# Exploring a minibinder interface with a DUF995 protein

The target was a DUF995 domain-containing protein from Rhodobacterales.

Target sequence: MRRWAMVCGLIAGLAGPVAAEDWQALDAAAILQALTGRSLAYEDGARQDFRDGGGTTYRAGAGESEGRWRAESGRYCSVWPPSERWSCYALERDTETGRLRFVGSAGDITVGAYQEK

Starting binder sequence: GYYYFNYYYYENMSLETMLTAMAQIINEVPDKEKKEKLKKAFDKLEDEYGTDPSKEERKEIMKKFEEKVKEILQ

The predicted pose of the binder on its target:
Amino acid sequence: MRRWAMVCGLIAGLAGPVAAEDWQALDAAAILQALTGRSLAYEDGARQDFRDGGGTTYRAGAGESEGRWRAESGRYCSVWPPSERWSCYALERDTETGRLRFVGSAGDITVGAYQEK
Amino acid sequence: GYYYFNYYYYENMSLETMLTAMAQIINEVPDKEKKEKLKKAFDKLEDEYGTDPSKEERKEIMKKFEEKVKEILQ
């Protein structure tokens, strides 16, 4: 049993307090800037890209789905055909890490981090 | 398929994950008449539960949708 001291030394070298998360709500213009042309990786392993013109692809497991997205009235909204119903979320950015979270009206939260396509 | 049965046991399935899983199943059905029946089942579930179901309601939706898939595609 060896080499724990080097790992402990690195951990003990952290200076200052742990950075607090600071989630700021995005308005419609900020949502467009945050998502257009970008890809997110979600904590459950799903991935999603957001394209100019309102297309979006959601990938989970071996499957993918094509939908539409838009920003309106301080909310991100998406629709997934054959459904015609739009679902809308608050979109917030963590000012410390740049992560995004989608907050449903039932209070559920989905966190995503930016990723290359 | 294997993918949507895993959602039966997940406690934290997101709304977008649920919606896209059902959409994918429907969109891969080649028979137009069966596809339309599944689309109507999905629409009826959205009528019953709304567009922002709770985590417990999502489990119920997925169970009911899987039962409908079995019924229509057998």

Every structure and binding verdict here was predicted from a modelled interface, not measured.

## 1. D to L at position 52

The binder's loop residue D52 lay against target S105, hydrogen bonding to it and to the backbone of S105 and A106. In the prediction, the leucine variant looked like a far worse binder than the incumbent, the starting design. It had no reliable pose, perhaps because a hydrocarbon side chain could not replace those polar bonds.

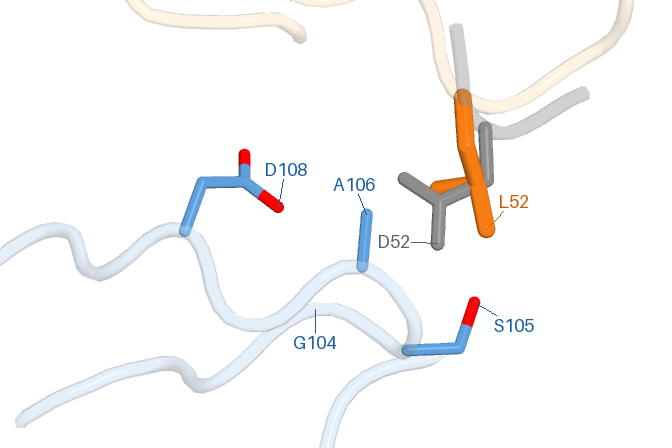
D to L at position 52, with the old side chain gray, the new one orange, and target G104, S105, A106 and D108 blue. Only one of the repeated predictions is pictured each time, with dashes for its possible hydrogen bonds; the description keeps to bonds found in a majority of the models.

## 2. Y to V at position 3

Y3, in the binder's opening loop, had no persistent contact with the target. The valine variant brought no predicted gain or loss, so the incumbent stayed. Valine found no lasting partner either, and the loss of a hydrogen bond from binder E16 to target Q48 carried no evident cost.

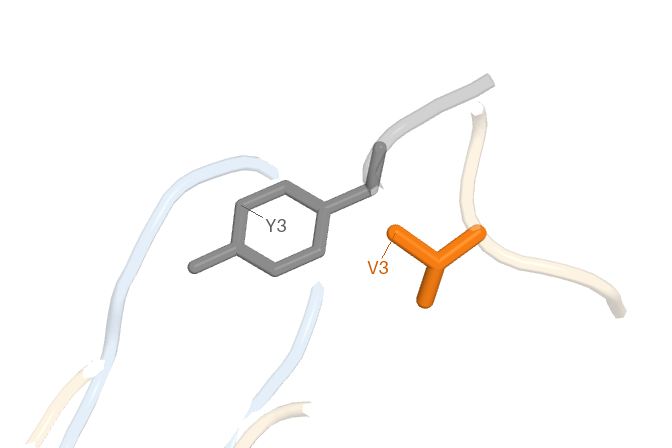
Y to V at position 3, with the old binder laid onto the new pose and no target residue near enough to draw.

## 3. L to F at position 15

L15, on the binder's first helix, rested against target Y89. With the change to phenylalanine, much predicted affinity was lost. The candidate could not be placed with confidence; the larger, rigid ring may have been hard to fit beside the tyrosine.

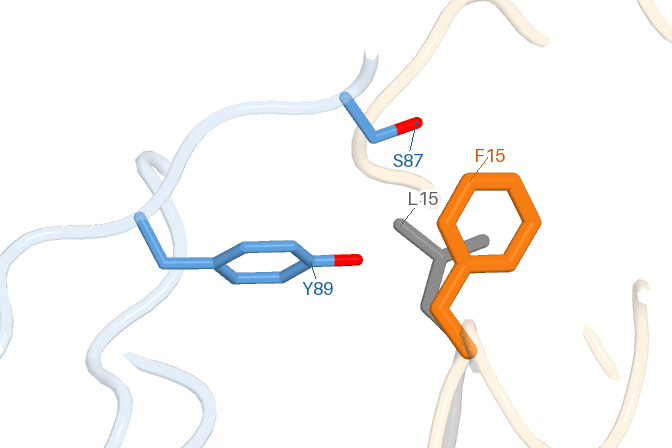
L to F at position 15, beside target S87 and Y89.

## 4. E to G at position 16

From the same helix, binder E16 hydrogen bonded to target Q48, Y76, S78 and Y89 and lay against Y58 and W80. The computed call on glycine was worse binding. No dependable pose emerged. Removing the side chain presumably emptied this polar, aromatic site and may also have loosened the helix.

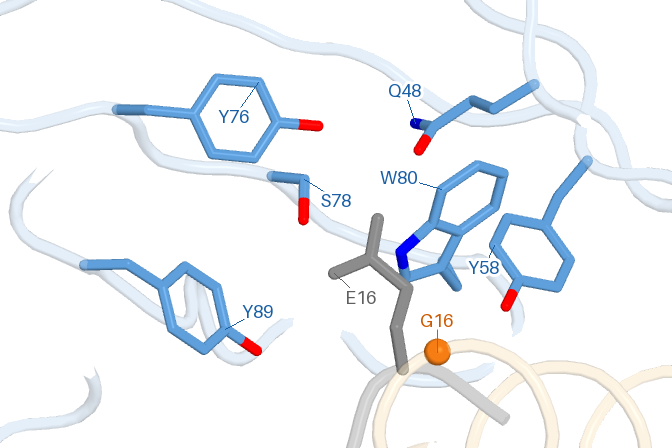
E to G at position 16, among target Q48, Y58, Y76, S78, W80 and Y89.

## 5. Y to F at position 3, E to P at position 16, F to D at position 42

Binder Y3 had no regular partner, E16 held the network around target S78, and F42, on the second helix, touched target S83. Together, the three changes seemed to hurt predicted binding badly. The pose was uncertain. Proline could have disturbed the helix and aspartate removed a broad packing surface, but the blame could not be divided.

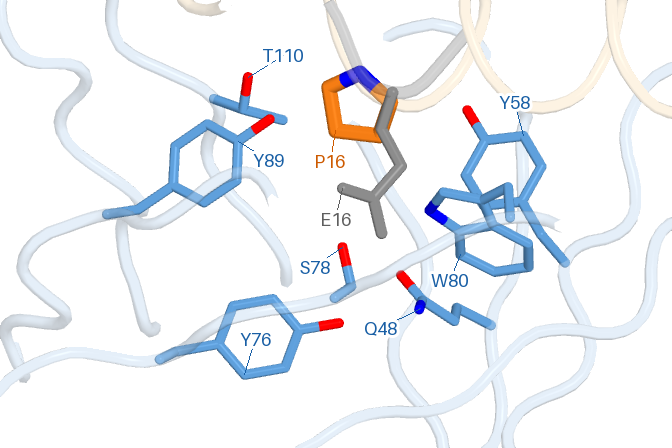
E to P at position 16, with surrounding target residues including Q48, Y76, S78, W80 and Y89.

## 6. E to I at position 46

E46, on the binder's second helix, hydrogen bonded to target S83 and lay along R85, forming a salt bridge with it. The modelled isoleucine variant looked like a worse binder than the incumbent. It gave no trustworthy pose, plausibly because isoleucine offered neither the charge nor the hydrogen bond acceptor that suited this target loop.

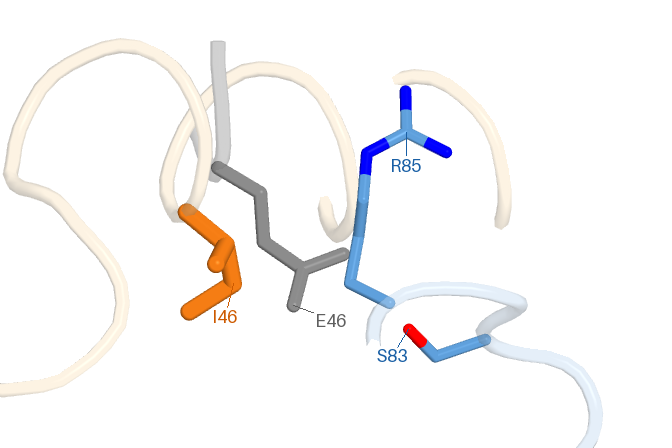
E to I at position 46, near target S83 and R85.

## 7. T to V at position 51

The binder's loop residue T51 leaned on target R85 and made a backbone hydrogen bond to S87. Valine was neither a gain nor a loss in the prediction, leaving the starting design in place. It only grazed target S87, suggesting that the threonine's contacts were dispensable.

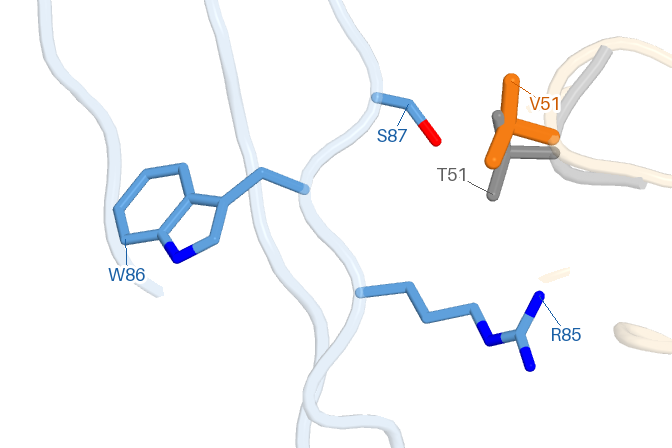
T to V at position 51, alongside target R85, W86 and S87.

## 8. E to D at position 16

This change shortened by one carbon the binder side chain that bonded to target Q48, Y76, S78 and Y89. As a result, predicted affinity rose greatly, and the candidate became the incumbent.

Binder D16 hydrogen bonded to target S78, W80 and Y89, packed against both rings, and added a backbone bond to Y89. The pose shifted: binder N12 now met target D108 and bonded to the backbone of I109, while binder L15 moved from target Y89 to S87. The bonds from binder T17 to target Y58 and binder T51 to target S87 disappeared. The shorter side chain probably allowed a better seating of the whole binder.

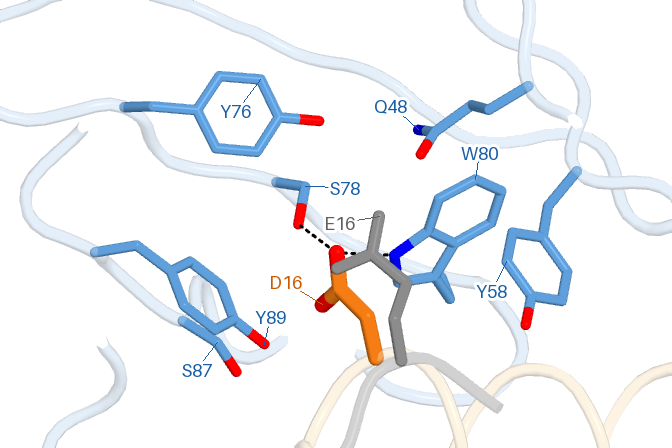
E to D at position 16, among target Q48, Y58, Y76, S78, W80, S87 and Y89.

## 9. D to Q at position 16

A longer, neutral amide replaced binder D16, which had bonded to target S78, W80 and Y89. The computed call was better binding, and glutamine was carried forward.

Q16 reached target Q48 and Y76 while keeping the bonds to S78 and W80 and the backbone bond to Y89, though it gave up the other Y89 contacts. An amide both donates and accepts hydrogen bonds and is cheaper to bury than a carboxylate, which may explain the gain.

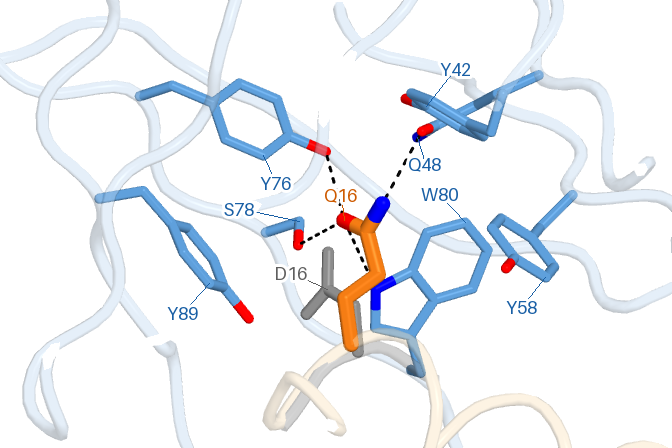
D to Q at position 16, among target Y42, Q48, Y58, Y76, S78, W80 and Y89.

## 10. Q to I at position 16

Binder Q16 linked target Q48, Y76, S78 and W80 through its amide. On a quick reading of the prediction, isoleucine seemed to hurt binding, so glutamine stayed.

I16 packed against target Y58 and Y89 without hydrogen bonds. The pose shifted, binder N12 lost target D108 and I109, and several starting contacts returned, including binder L15 on target Y89. Despite its aromatic walls, the site apparently needed polar partners.

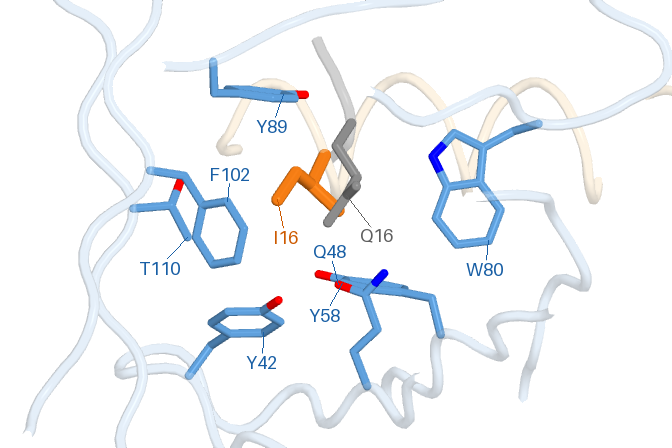
Q to I at position 16, with nearby target residues including Q48, Y58, W80 and Y89.

## 11. A to V at position 23

A23, on the binder's first helix, just brushed target S65, P81 and P82. The valine variant looked neither better nor worse than the incumbent in the model and was not kept. Valine packed against target S65, but binder Q16 lost its bond to target W80 and binder I26 left target P82, possibly an even trade.

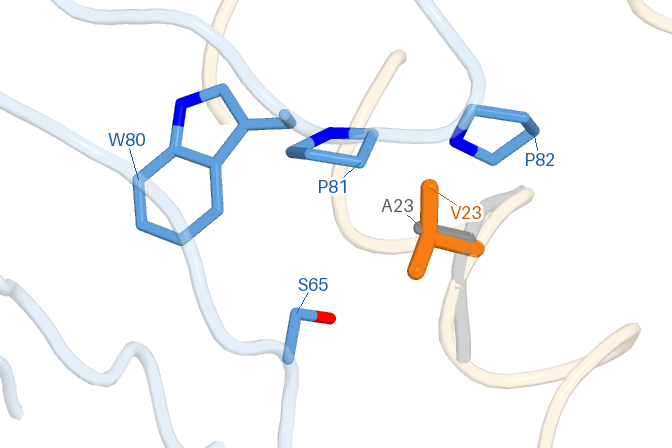
A to V at position 23, near target S65, W80, P81 and P82.

## 12. F to I at position 42

In the incumbent, the ring of F42 covered target P82 and S83. The isoleucine variant was one to drop, with far worse predicted binding.

I42 scarcely reached target S83. Binder N12 again lost its contacts, and binder L15, T17 and T51 recovered starting ones. The ring may therefore have braced the favorable seating as well as packing locally.

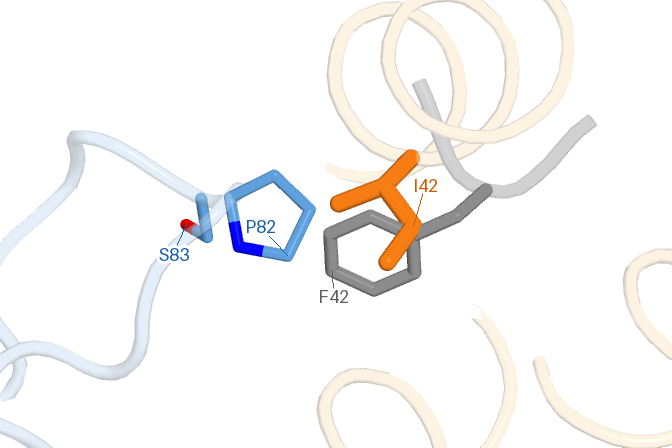
F to I at position 42, beside target P82 and S83.

## 13. Q to N at position 16, T to R at position 20, G to D at position 50

Binder Q16 occupied the polar site, while T20, a helical turn away, touched target Y58, S65 and W80 and made a backbone bond to S65. The binder's loop residue G50 skimmed target R85. As a result of the three changes, predicted affinity fell sharply.

N16 bonded as aspartate had, missing target Q48 and Y76. R20 kept the packing but lost the S65 bond, and D50 remained marginal. Binder L19 moved from target W80 to S83, and binder Q24 left target G63 and E64. Crowding by arginine was a plausible cause, though no change was isolated.

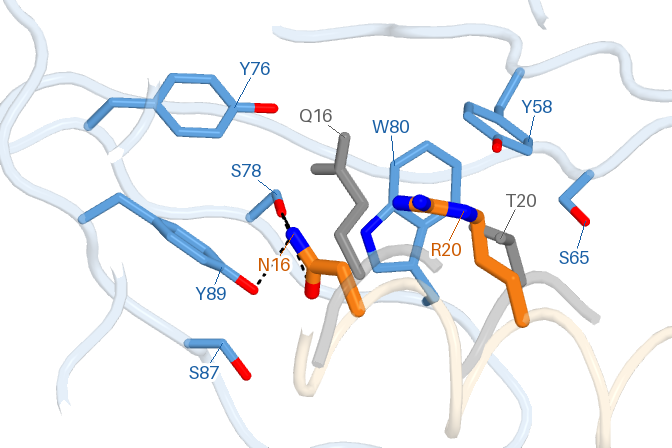
Q to N at position 16 and T to R at position 20, with target Y58, S65, Y76, S78, W80, S87 and Y89.

## 14. Y to V at position 8, Y to D at position 9, K to M at position 55

The binder's loop residues Y8 and Y9 had no stable target contacts, while K55, on its third helix, lay against target A106 and D108. The computed call was better binding, and all three changes entered the incumbent.

V8 and D9 had no steady partners either, M55 kept only target D108, and binder R58 gained a hydrogen bond to target S105. That bond may have helped, but the contacts did not reveal which change mattered.

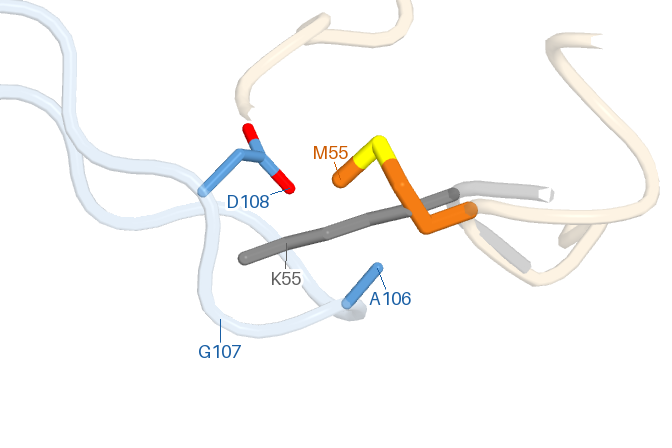
K to M at position 55, next to target A106, G107 and D108.

## 15. T to L at position 20

Binder T20 sat against target Y58, S65 and W80, with its backbone bond to S65. Leucine seemed to hurt predicted binding severely.

L20 kept both aromatic neighbors but lost S65 entirely, and binder Y7 came away from target A60. Arginine had also lost the S65 bond, so a small side chain was probably needed for the helix to approach this strand.

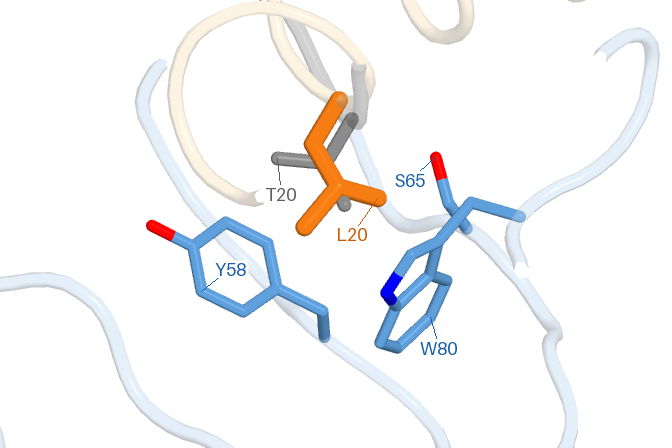
T to L at position 20, against target Y58, S65 and W80.

## 16. Q to E at position 16, A to P at position 23, D to E at position 43

Binder Q16 held its polar network, A23 lightly touched target S65, P81 and P82, and D43, on the binder's second helix, had no consistent partner. The modelled variant looked like a far worse binder than the incumbent.

E16 kept the side-chain hydrogen bonds but lost the backbone bond to target Y89. P23 met target P82, and E43 stayed unengaged. Once more binder N12 let go and L15 returned to target Y89. The restored charge or a proline within the helix could have been responsible.

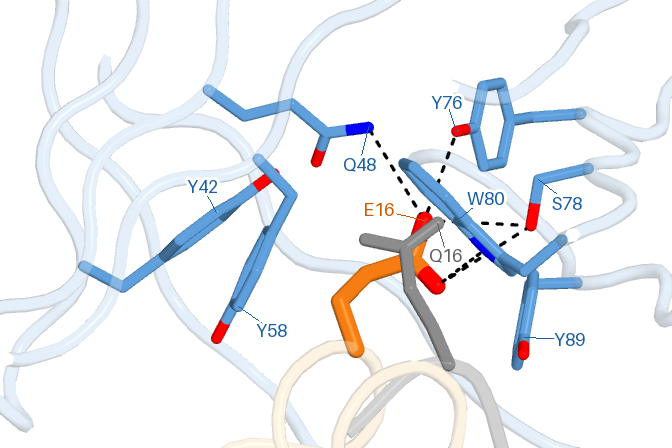
Q to E at position 16, among target Y42, Q48, Y58, Y76, S78, W80 and Y89.

## 17. L to M at position 15

In the incumbent, L15 rested on target S87. The methionine variant offered no predicted gain and no loss, so leucine stayed. M15 made the same contact, suggesting room for a flexible aliphatic chain where phenylalanine had fared badly in the starting design.

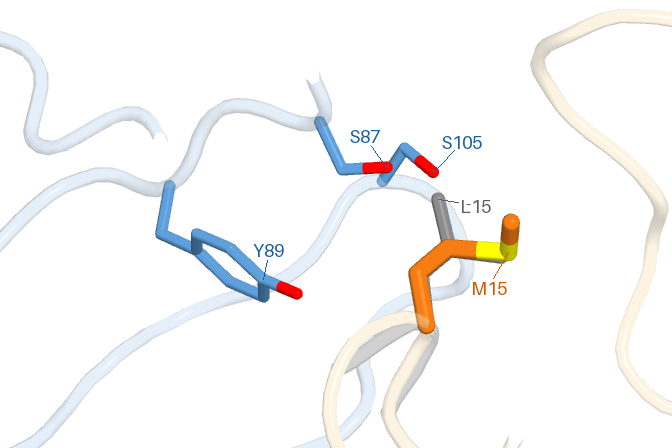
L to M at position 15, near target S87, Y89 and S105.

## What the predictions favored

The best design was candidate 14, predicted to bind far better than the start, with a confidently modelled interface. It carried Y to V at position 8, Y to D at position 9, E to Q at position 16 and K to M at position 55.

Final binder sequence: GYYYFNYVDYENMSLQTMLTAMAQIINEVPDKEKKEKLKKAFDKLEDEYGTDPSMEERKEIMKKFEEKVKEILQ

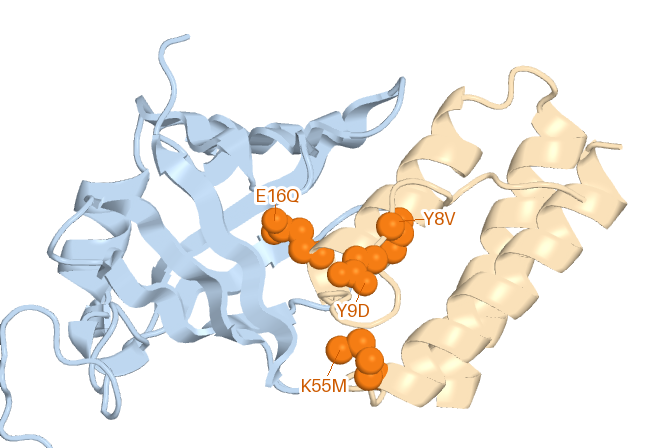
The final complex, with the target pale blue, the binder pale orange, and side chains that differ from the start as orange spheres.

The predictions favored a polar side chain at binder position 16, best of all glutamine, bonded to target Q48, Y76, S78 and W80. Around it they favored leucine or methionine at 15, a small threonine at 20, and phenylalanine at 42 over target P82 and S83. The better designs shared a seating with binder N12 against target D108 and I109.

Acidic residues at binder positions 46 and 52 suited the target loops bearing R85 and S105. Binder L19 on target W80, and salt bridges from binder D47 and R58 to target R85 and D108 respectively, also belonged to the interface but were never varied. Binder positions 3, 23 and 51 tolerated valine, while V8, D9 and M55 were supported only as a set.

The predictions argued against hydrophobic replacements at binder positions 16, 46 and 52, glycine at 16, an aromatic ring at 15, extra bulk at 20 and loss of the ring at 42. Proline in the first helix also looked risky, although it appeared only alongside other changes.